The target is a PRC-barrel domain-containing protein from candidate division MSBL1, possibly a single domain of it: MKISDYYGLDMYSDKGYYVGEVQEVMLDPDEGKLAGLTIGTTDEGGHRTVPYEWVSAVGEIIVVSAEPGEEEPEVRGGSGP

The starting binder is an antibody Fv: VH: EVQLQQSGAELVRPGALVKLSCKASGFTSTDLLIHWVKQRPEQGLELIGWILTGYDYIIYDPKFQDKASITADTSSNTAYLQLSSLTSEDTAVYYCARMKHARFAYWGQGTTLTVSS VL: DIKMTQSPSSMSASLGESVTITCKASRDVSNLLSWYQQKPWKSPKTLIYYANRLDDGVPSRFSGSGSGQDYSLTISSLESDDTATYYCLQANRFPFTFGSGTKLELK

This is the structural model for those sequences.
């Protein structure tokens, strides 16, 4: 799987919430691995980065798991072009 | 081209169980997101739930959690919707659909279920 | 669940006119709103997603607008082929919910 295959994938939480569409892939060059995925919120001018450790599935969509004891993140979709 | 082919119409009695199918073709991904949607004329469209095929991610709207069971067979790229303890409220058209960029981009042709005594 | 209040429930209009259909969400849905057209005996078809983005193959006389809780679909230069029922859908919070529909008939 290429890094370019991540762009435009939809991300969902394991509770079924839509999290957003992947805009950028954040690398850890020192360890040669993915650090996180940046989710687009361009309508509001901001992006947020989901740590790659939260990723539990990568297929047609990306599924992320919330940390135990944390509030589920609010979905901030609608970042369109 | 992605296509969703659904099983044929069903006429069943109250209290019965039915299993509807949705076969996906024309895709390049190994794991597919499939949603099930119920449509009744006066109640409109309602999401039942979704499955990411090939993973153990199955999500239900709580309203359907005791009515519906969503499964898949990845070897045949087929998703299933099982409905139990059927009543007249289950008479509807059932669609499978695939969501992309927060909208249902692909729809099956629909399966009509009639629950009649 | 997020309630989607769609209006009007039905309307009639003449060829060449412009009409607007609205959806009001009970909470902010952050432009995760889409519009669908459904003709009798057919599956729904996406017109607009992300509130204002035209889906592939949809004529530009369809347009979407709005933000927060208030969204609109505008159909300009109505054609007879536009006779259908129109639905909105929010995909911000699960379960994703549809509006109740707007039945549009051409005079």
């Amino acid at each position: 799987m290429k890094i370019s295959d991540y762009y435009g994938l939809d991300m969902y939480s394991d509770k079924g919430y839509y999290v957003g569409e992947v805009q950028e892939v954040m690398l850890d060059p020192d360890e040669g691995k993915l650090a996180g995925l940046t989710i687009g919120t361009t309508d509001e001018g901001g992006h947020r980065t989901v740590p790659y450790e939260w990723v539990s599935a990568v297929g047609e969509i990306i599924v992320v798991s919330a940390e135990p004891g944390e509030e589920e993140p609010e979905v901030r979709g609608g970042s369109g072009p | 081209e992605v296509q969703l082919q659904q099983s044929g119409a069903e006429l069943v009695r109250p209290g019965a169980l039915v299993k509807l199918s949705c076969k996906a073709s024309g895709f390049t991904s190994t794991d597919l997101l499939i949603h099930w949607v119920k449509q009744r004329p006066e109640q409109g469209l309602e999401l039942i739930g979704w499955i990411l095929t090939g993973y153990d991610y199955i999500i239900y709207d709580p309203k359907f959690q005791d009515k519906a069971s969503i499964t898949a067979d990845t070897s045949s790229n087929t998703a299933y919707l099982q409905l139990s303890s059927l009543t007249s409220e289950d008479t509807a058209v059932y669609y499978c659909a695939r969501m992309k960029h927060a909208r249902f981009a692909y729809w099956g042709q629909g399966t009509t279920l009639t629950v009649s005594s | 669940d997020i309630k989607m209040t769609q209006s009007p429930s039905s309307m009639s209009a003449s060829l060449g006119e412009s009409v607007t259909i609205t959806c009001k969400a009970s909470r902010d849905v952050s432009n995760l709103l889409s519009w669908y057209q459904q003709k009798p005996w057919k599956s729904p078809k996406t017109l607009i997603y992300y509130a204002n983005r035209l889906d592939d193959g949809v004529p530009s006389r369809f347009s979407g607008s709005g933000s927060g809780q208030d969204y609109s679909l505008t159909i300009s230069s109505l054609e007879s082929d536009d006779t259908a029922t129109y639905y909105c859908l929010q995909a911000n919070r699960f379960p994703f919910t549809f509006g109740s529909g707007t039945k549009l008939e051409l005079k």

Binder residues carry H: for the heavy chain or L: for the light, numbered sequentially along each chain, and unprefixed residues belong to the target. The site includes the stretch from Gly8 to Glu21, the segment from Ser56 to Val63 with its acidic Glu60, and a loop carrying Thr41 and Thr42.

Every structure and outcome here is a model's prediction, not a laboratory measurement. Each variant is compared with the parent, the best design so far, and its changes carry forward only if it does better.

Does H:K100H help or hurt? Neither, in the prediction. H:Lys100 in CDR-H3 only grazes Asp10, and histidine does the same. The lysine forms no salt bridge, so its charge probably contributes little.

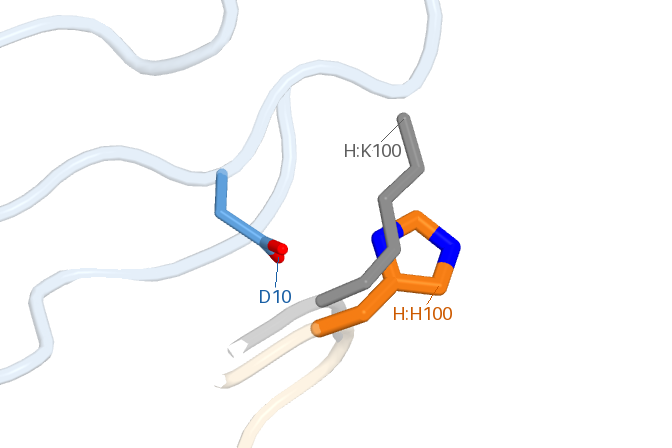
H:K100H beside Asp10, with the old side chain in gray, the new one in orange and the target in blue. Here and below, any dashes link polar atoms that lie close in one sampled model; only those that persist from model to model count as bonds in the text.

H:L33V with L:N92F: keep or toss, binding-wise? Either would do, as predicted binding is about the same, so the parent stays. In CDR-H1, the shorter H:Val33 retains leucine's Ile61 contact and backbone hydrogen bond to Glu60 but loses Tyr12. In CDR-L3, L:Phe92 makes a backbone hydrogen bond to Tyr18, which asparagine only brushed. The pose shifts, and light-chain gains may offset contacts lost by CDR-H2.

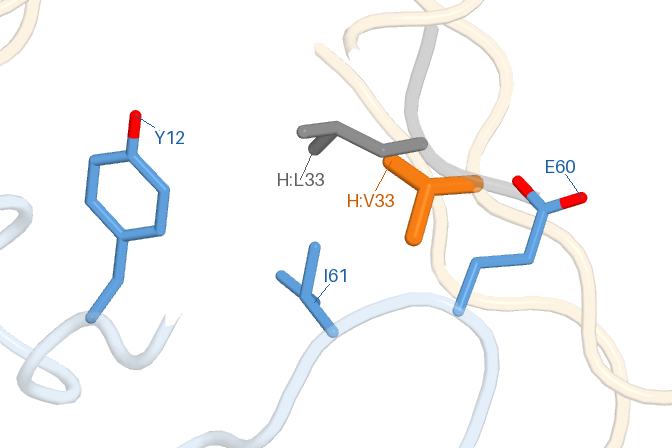
H:L33V with Tyr12, Glu60 and Ile61.

If we introduce H:L33E and L:F96L, should we expect improvement? No, expect a decline. H:Leu33 and, in CDR-L3, L:Phe96 both pack against Tyr12, and neither replacement does. H:Glu33 only skims Ile61, and the pose moves. Uncovering Tyr12 and placing an acid near Glu60 are both plausible costs.

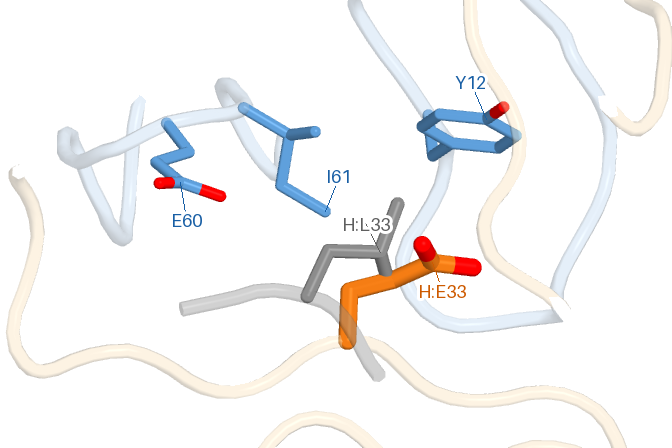
H:L33E with Tyr12, Glu60 and Ile61.

Do H:Y55K and H:Y57L help or hurt? Neither, by the model. In CDR-H2, H:Lys55 still lies against Ala57 but loses tyrosine's hydrogen bond to the Val58 backbone. H:Leu57 retains Val63 while giving up Asp14, Ser56 and Ala57. These tyrosines seem less important than their contacts suggest.

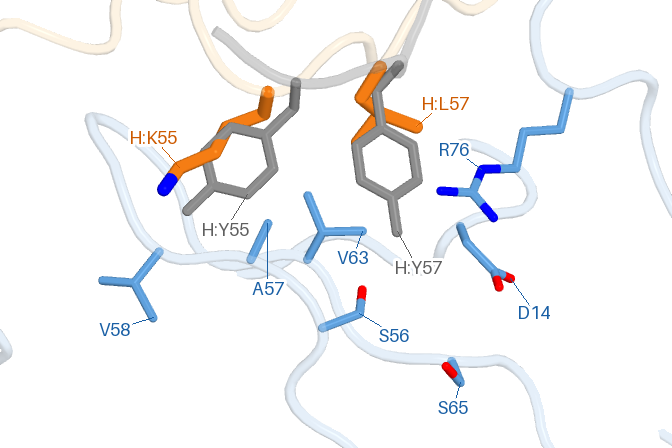
H:Y55K and H:Y57L near Asp14, Ser56, Ala57, Val58 and Val63.

H:I59V with H:R98Y: keep or toss? Toss, since predicted binding worsens. H:Val59 in CDR-H2 covers Lys15 and Gly16 just as isoleucine does. In CDR-H3, H:Tyr98 replaces arginine's salt bridge to Glu60 with a hydrogen bond. Losing that charge pairing is the likelier cause, though neither change is tested alone.

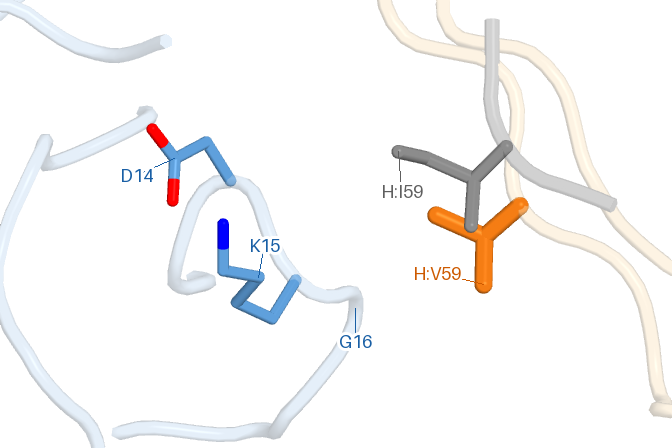
H:I59V with Asp14, Lys15 and Gly16.

Should we expect H:S29H and H:L33K to improve the binder? No, expect a steep decline. In the parent, H:Ser29 of CDR-H1 sits at the edge of Glu60, and H:Leu33 rests on Tyr12 and Ile61. The variant has no reliable pose, so its contacts cannot explain the result. A charged lysine may be a poor match for that hydrophobic patch.

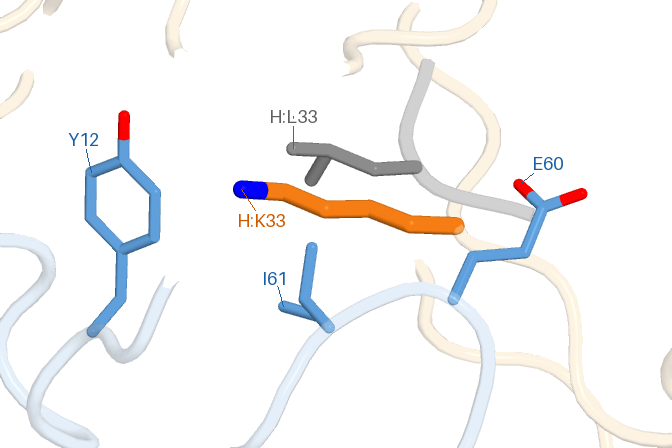
H:L33K with Tyr12, Glu60 and Ile61.

Does H:H101I help or hurt? Neither is predicted. H:His101 in CDR-H3 hydrogen-bonds to Gly8 and Asp10 and packs on Glu21, whereas isoleucine merely brushes Asp10. The binder resettles, with H:Ala102 and L:Tyr50 bonding to Asp10 and L:Ala91 to Tyr12, which may compensate.

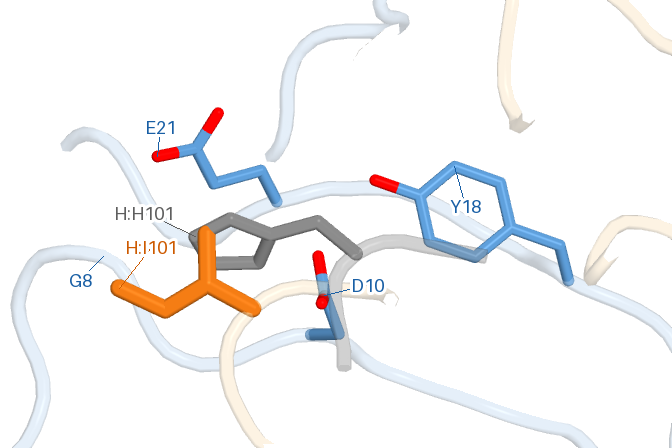
H:H101I with Gly8, Asp10, Tyr18 and Glu21.

H:L32F with L:F96Y: keep or toss? It makes little predicted difference, so the parent stays. H:Leu32 in CDR-H1 hardly reaches Glu60, and phenylalanine finds no lasting partner. L:Tyr96 gives up the packing on Tyr12 for a glancing contact with Tyr18, suggesting that this light-chain contact with Tyr12 is dispensable.

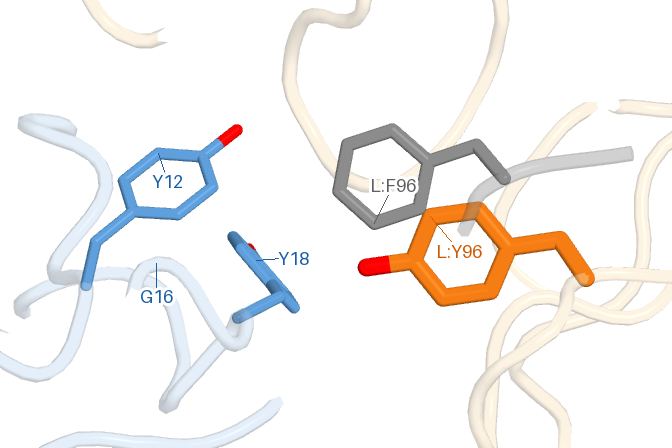
L:F96Y with Tyr12, Gly16 and Tyr18.

If we introduce H:L33F, should we expect improvement? Yes, improvement is expected, and this variant becomes the parent. Phenylalanine packs on Tyr12 and Ile61 as leucine does, and its broad, flat ring probably covers them better. The backbone hydrogen bond from this position to Glu60 disappears, but H:Ser29 now bonds to Glu60 and L:Leu32 reaches Thr41.

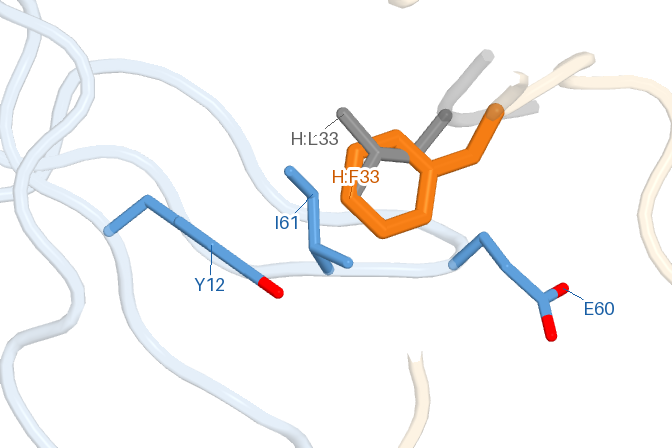
H:L33F with Tyr12, Glu60 and Ile61.

Does L:L32S help or hurt? It hurts predicted binding. L:Leu32 in CDR-L1 spans Tyr18 and Thr41, while serine scarcely reaches Tyr18, and L:Phe94 also slips off Tyr17. A small polar side chain seems unable to supply the packing this spot needs.

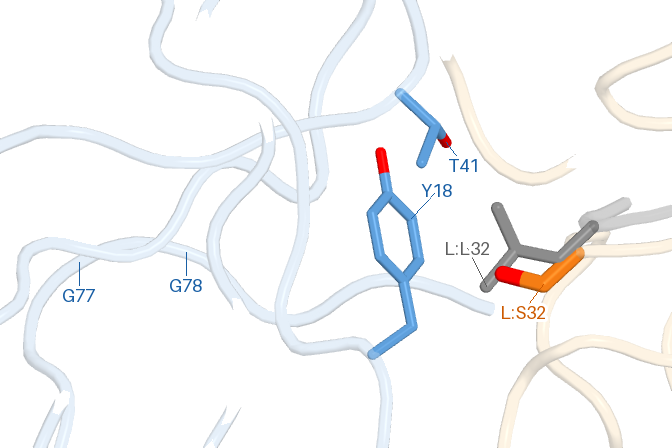
L:L32S with Tyr18 and Thr41.

L:S30L: keep or toss? Predicted binding is essentially unaffected, so the change is left behind. L:Ser30 in CDR-L1 has no consistent contact, and leucine only grazes Thr41. Added hydrophobic bulk probably gains little with so little surface in reach.

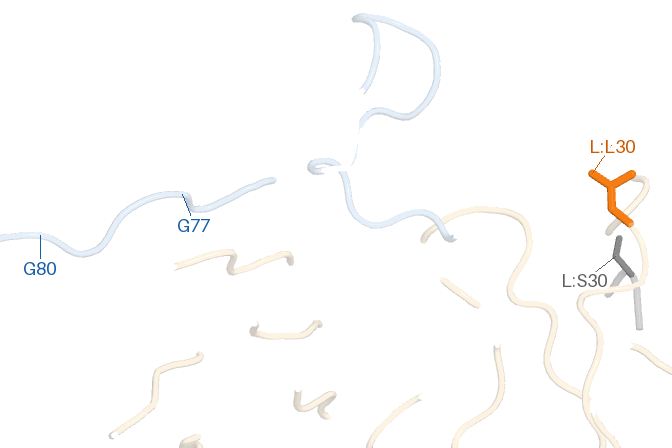
L:S30L with Gly77 and Gly80.

Should we expect H:L52W to improve the binder? Yes, the model favors it, and it joins H:L33F in the parent. H:Leu52 in CDR-H2 touches only Ile61, but tryptophan lies along the stretch from Ala57 to Ile61 and also meets Val63. H:Trp50 gains packing on Tyr12 and Ile61 too. This wider coverage apparently outweighs the hydrogen bonds lost by H:Tyr55 and H:Tyr57, and the Tyr12 contact lost by L:Phe96.

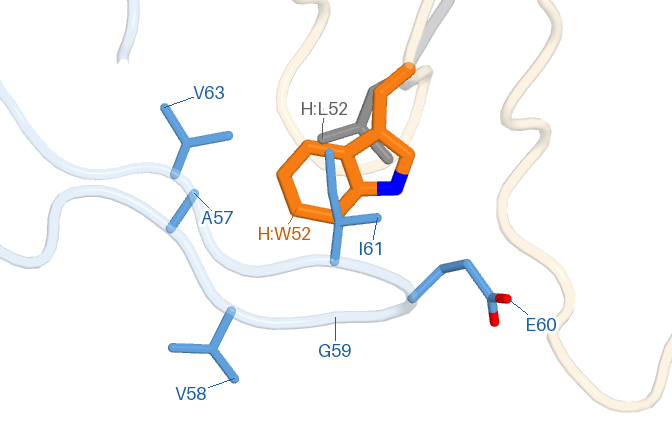
H:L52W with Ala57, Val58, Gly59, Glu60, Ile61 and Val63.

Does H:H101K help or hurt? Neither, as modelled. Lysine preserves the backbone hydrogen bond to Asp10 and forms a salt bridge with Glu21, but gives up histidine's hydrogen bonds to Gly8 and Glu21. The exchange appears roughly even.

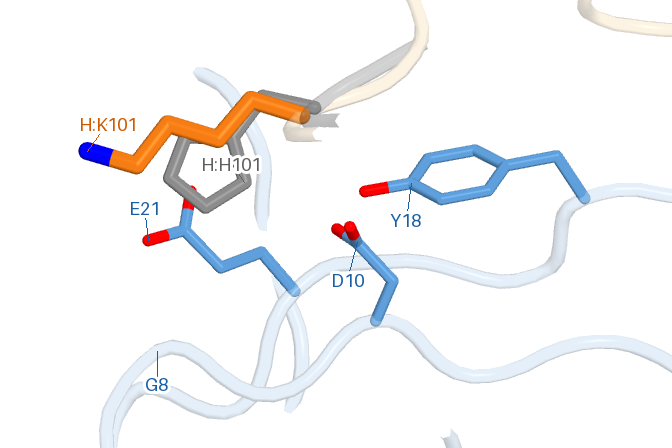
H:H101K with Gly8, Asp10, Tyr18 and Glu21.

H:D31S with H:K100H: keep or toss? Keep, because predicted binding improves, and both enter the parent. H:Asp31 in CDR-H1 only skirts Glu60, whereas serine hydrogen-bonds to it and removes a like charge from its surroundings. H:His100, like the lysine, makes slight contact with Asp10. H:K100H alone was neutral on an earlier parent, which points toward the serine without proving it responsible.

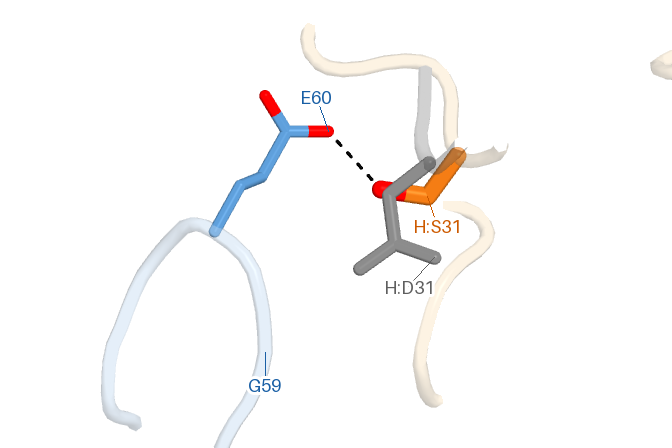
H:D31S with Gly59 and Glu60.

If we introduce H:Y55F and L:F94E, should we expect improvement? No, expect a large decline. H:Phe55 packs on Ser56 and Ala57 just as tyrosine does. In CDR-L3, L:Glu94 gains a backbone hydrogen bond to Gly16 but loses phenylalanine's packing on Tyr17, while H:Trp50 and H:Ile59 come away from Gly16. The contacts implicate the glutamate, although the pair is not separated.

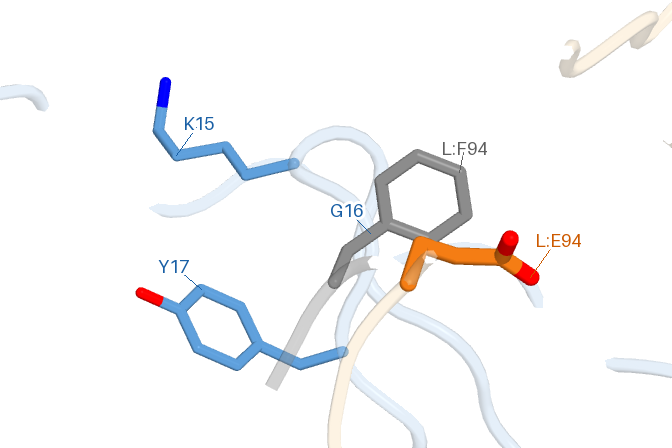
L:F94E with Lys15, Gly16 and Tyr17.

Do H:F33I and L:F94R help or hurt? Together they hurt, the model predicts. H:Ile33 leaves Tyr12 and Ile61 for Glu60, and L:Arg94 bonds to the Gly16 backbone but abandons Tyr17. The pose shifts, and H:Ser29 and H:Ser31 lose their hydrogen bonds to Glu60. Removing either aromatic ring could account for the decline.

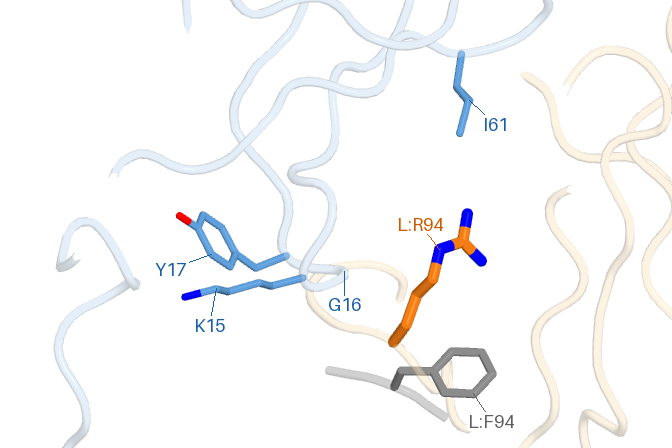
L:F94R with Lys15, Gly16, Tyr17 and Ile61.

H:S31N: keep or toss? Either, as predicted binding holds about level, so the serine stays. Asparagine loses the hydrogen bond to Glu60, and the H:Arg98 salt bridge goes too, while H:His101 gains packing on Gly8 and L:Asn31 on Thr42. Avoiding a negative charge at H:31 may matter more than any particular bond, and the salt bridge is evidently not essential in this setting.

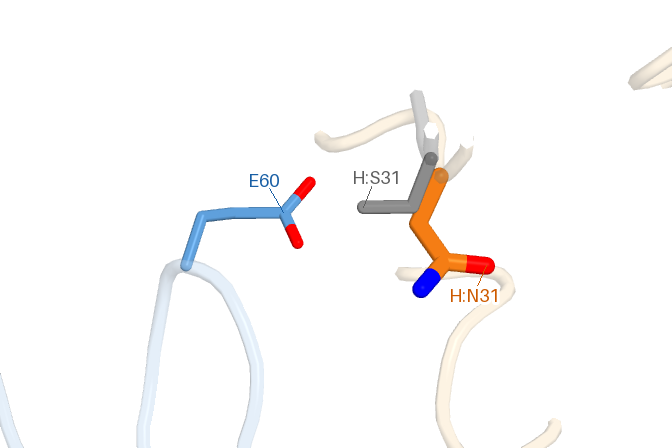
H:S31N with Glu60.

The best design overall carries H:D31S, H:L33F, H:L52W and H:K100H. It has a confidently modelled interface and is predicted to bind far better than the starting antibody.

Its sequence is: VH: EVQLQQSGAELVRPGALVKLSCKASGFTSTSLFIHWVKQRPEQGLELIGWIWTGYDYIIYDPKFQDKASITADTSSNTAYLQLSSLTSEDTAVYYCARMHHARFAYWGQGTTLTVSS VL: DIKMTQSPSSMSASLGESVTITCKASRDVSNLLSWYQQKPWKSPKTLIYYANRLDDGVPSRFSGSGSGQDYSLTISSLESDDTATYYCLQANRFPFTFGSGTKLELK

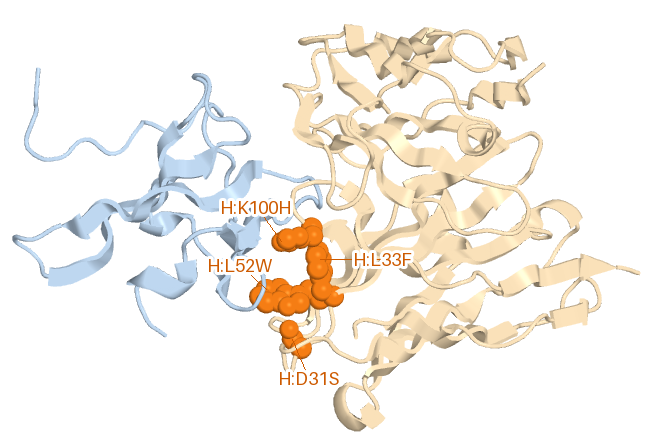
The final complex, with the target in pale blue, the binder in pale orange and the changed side chains as orange spheres.

Against this target, the predictions favor broad aromatic packing. The clearest support is for phenylalanine at H:33, over Tyr12 and Ile61, and tryptophan at H:52, along the Ala57 to Val63 segment. H:Trp50 adds coverage of Tyr12 and Gly16, though it is never varied. On the light chain, they favor leucine over serine at L:32, against Tyr18 and Thr41, and probably phenylalanine at L:94, against Gly16 and Tyr17.

Glu60 appears to suit neutral polar partners at H:29 and H:31, with arginine at H:98 the safer choice. There is more freedom at H:55, H:57, H:100, H:101 and L:30, where substitutions can leave predicted binding unchanged. The predictions discourage shrinking L:32 and, on the evidence of paired changes, placing either charge at H:33 or L:94 or an acid beside Glu60.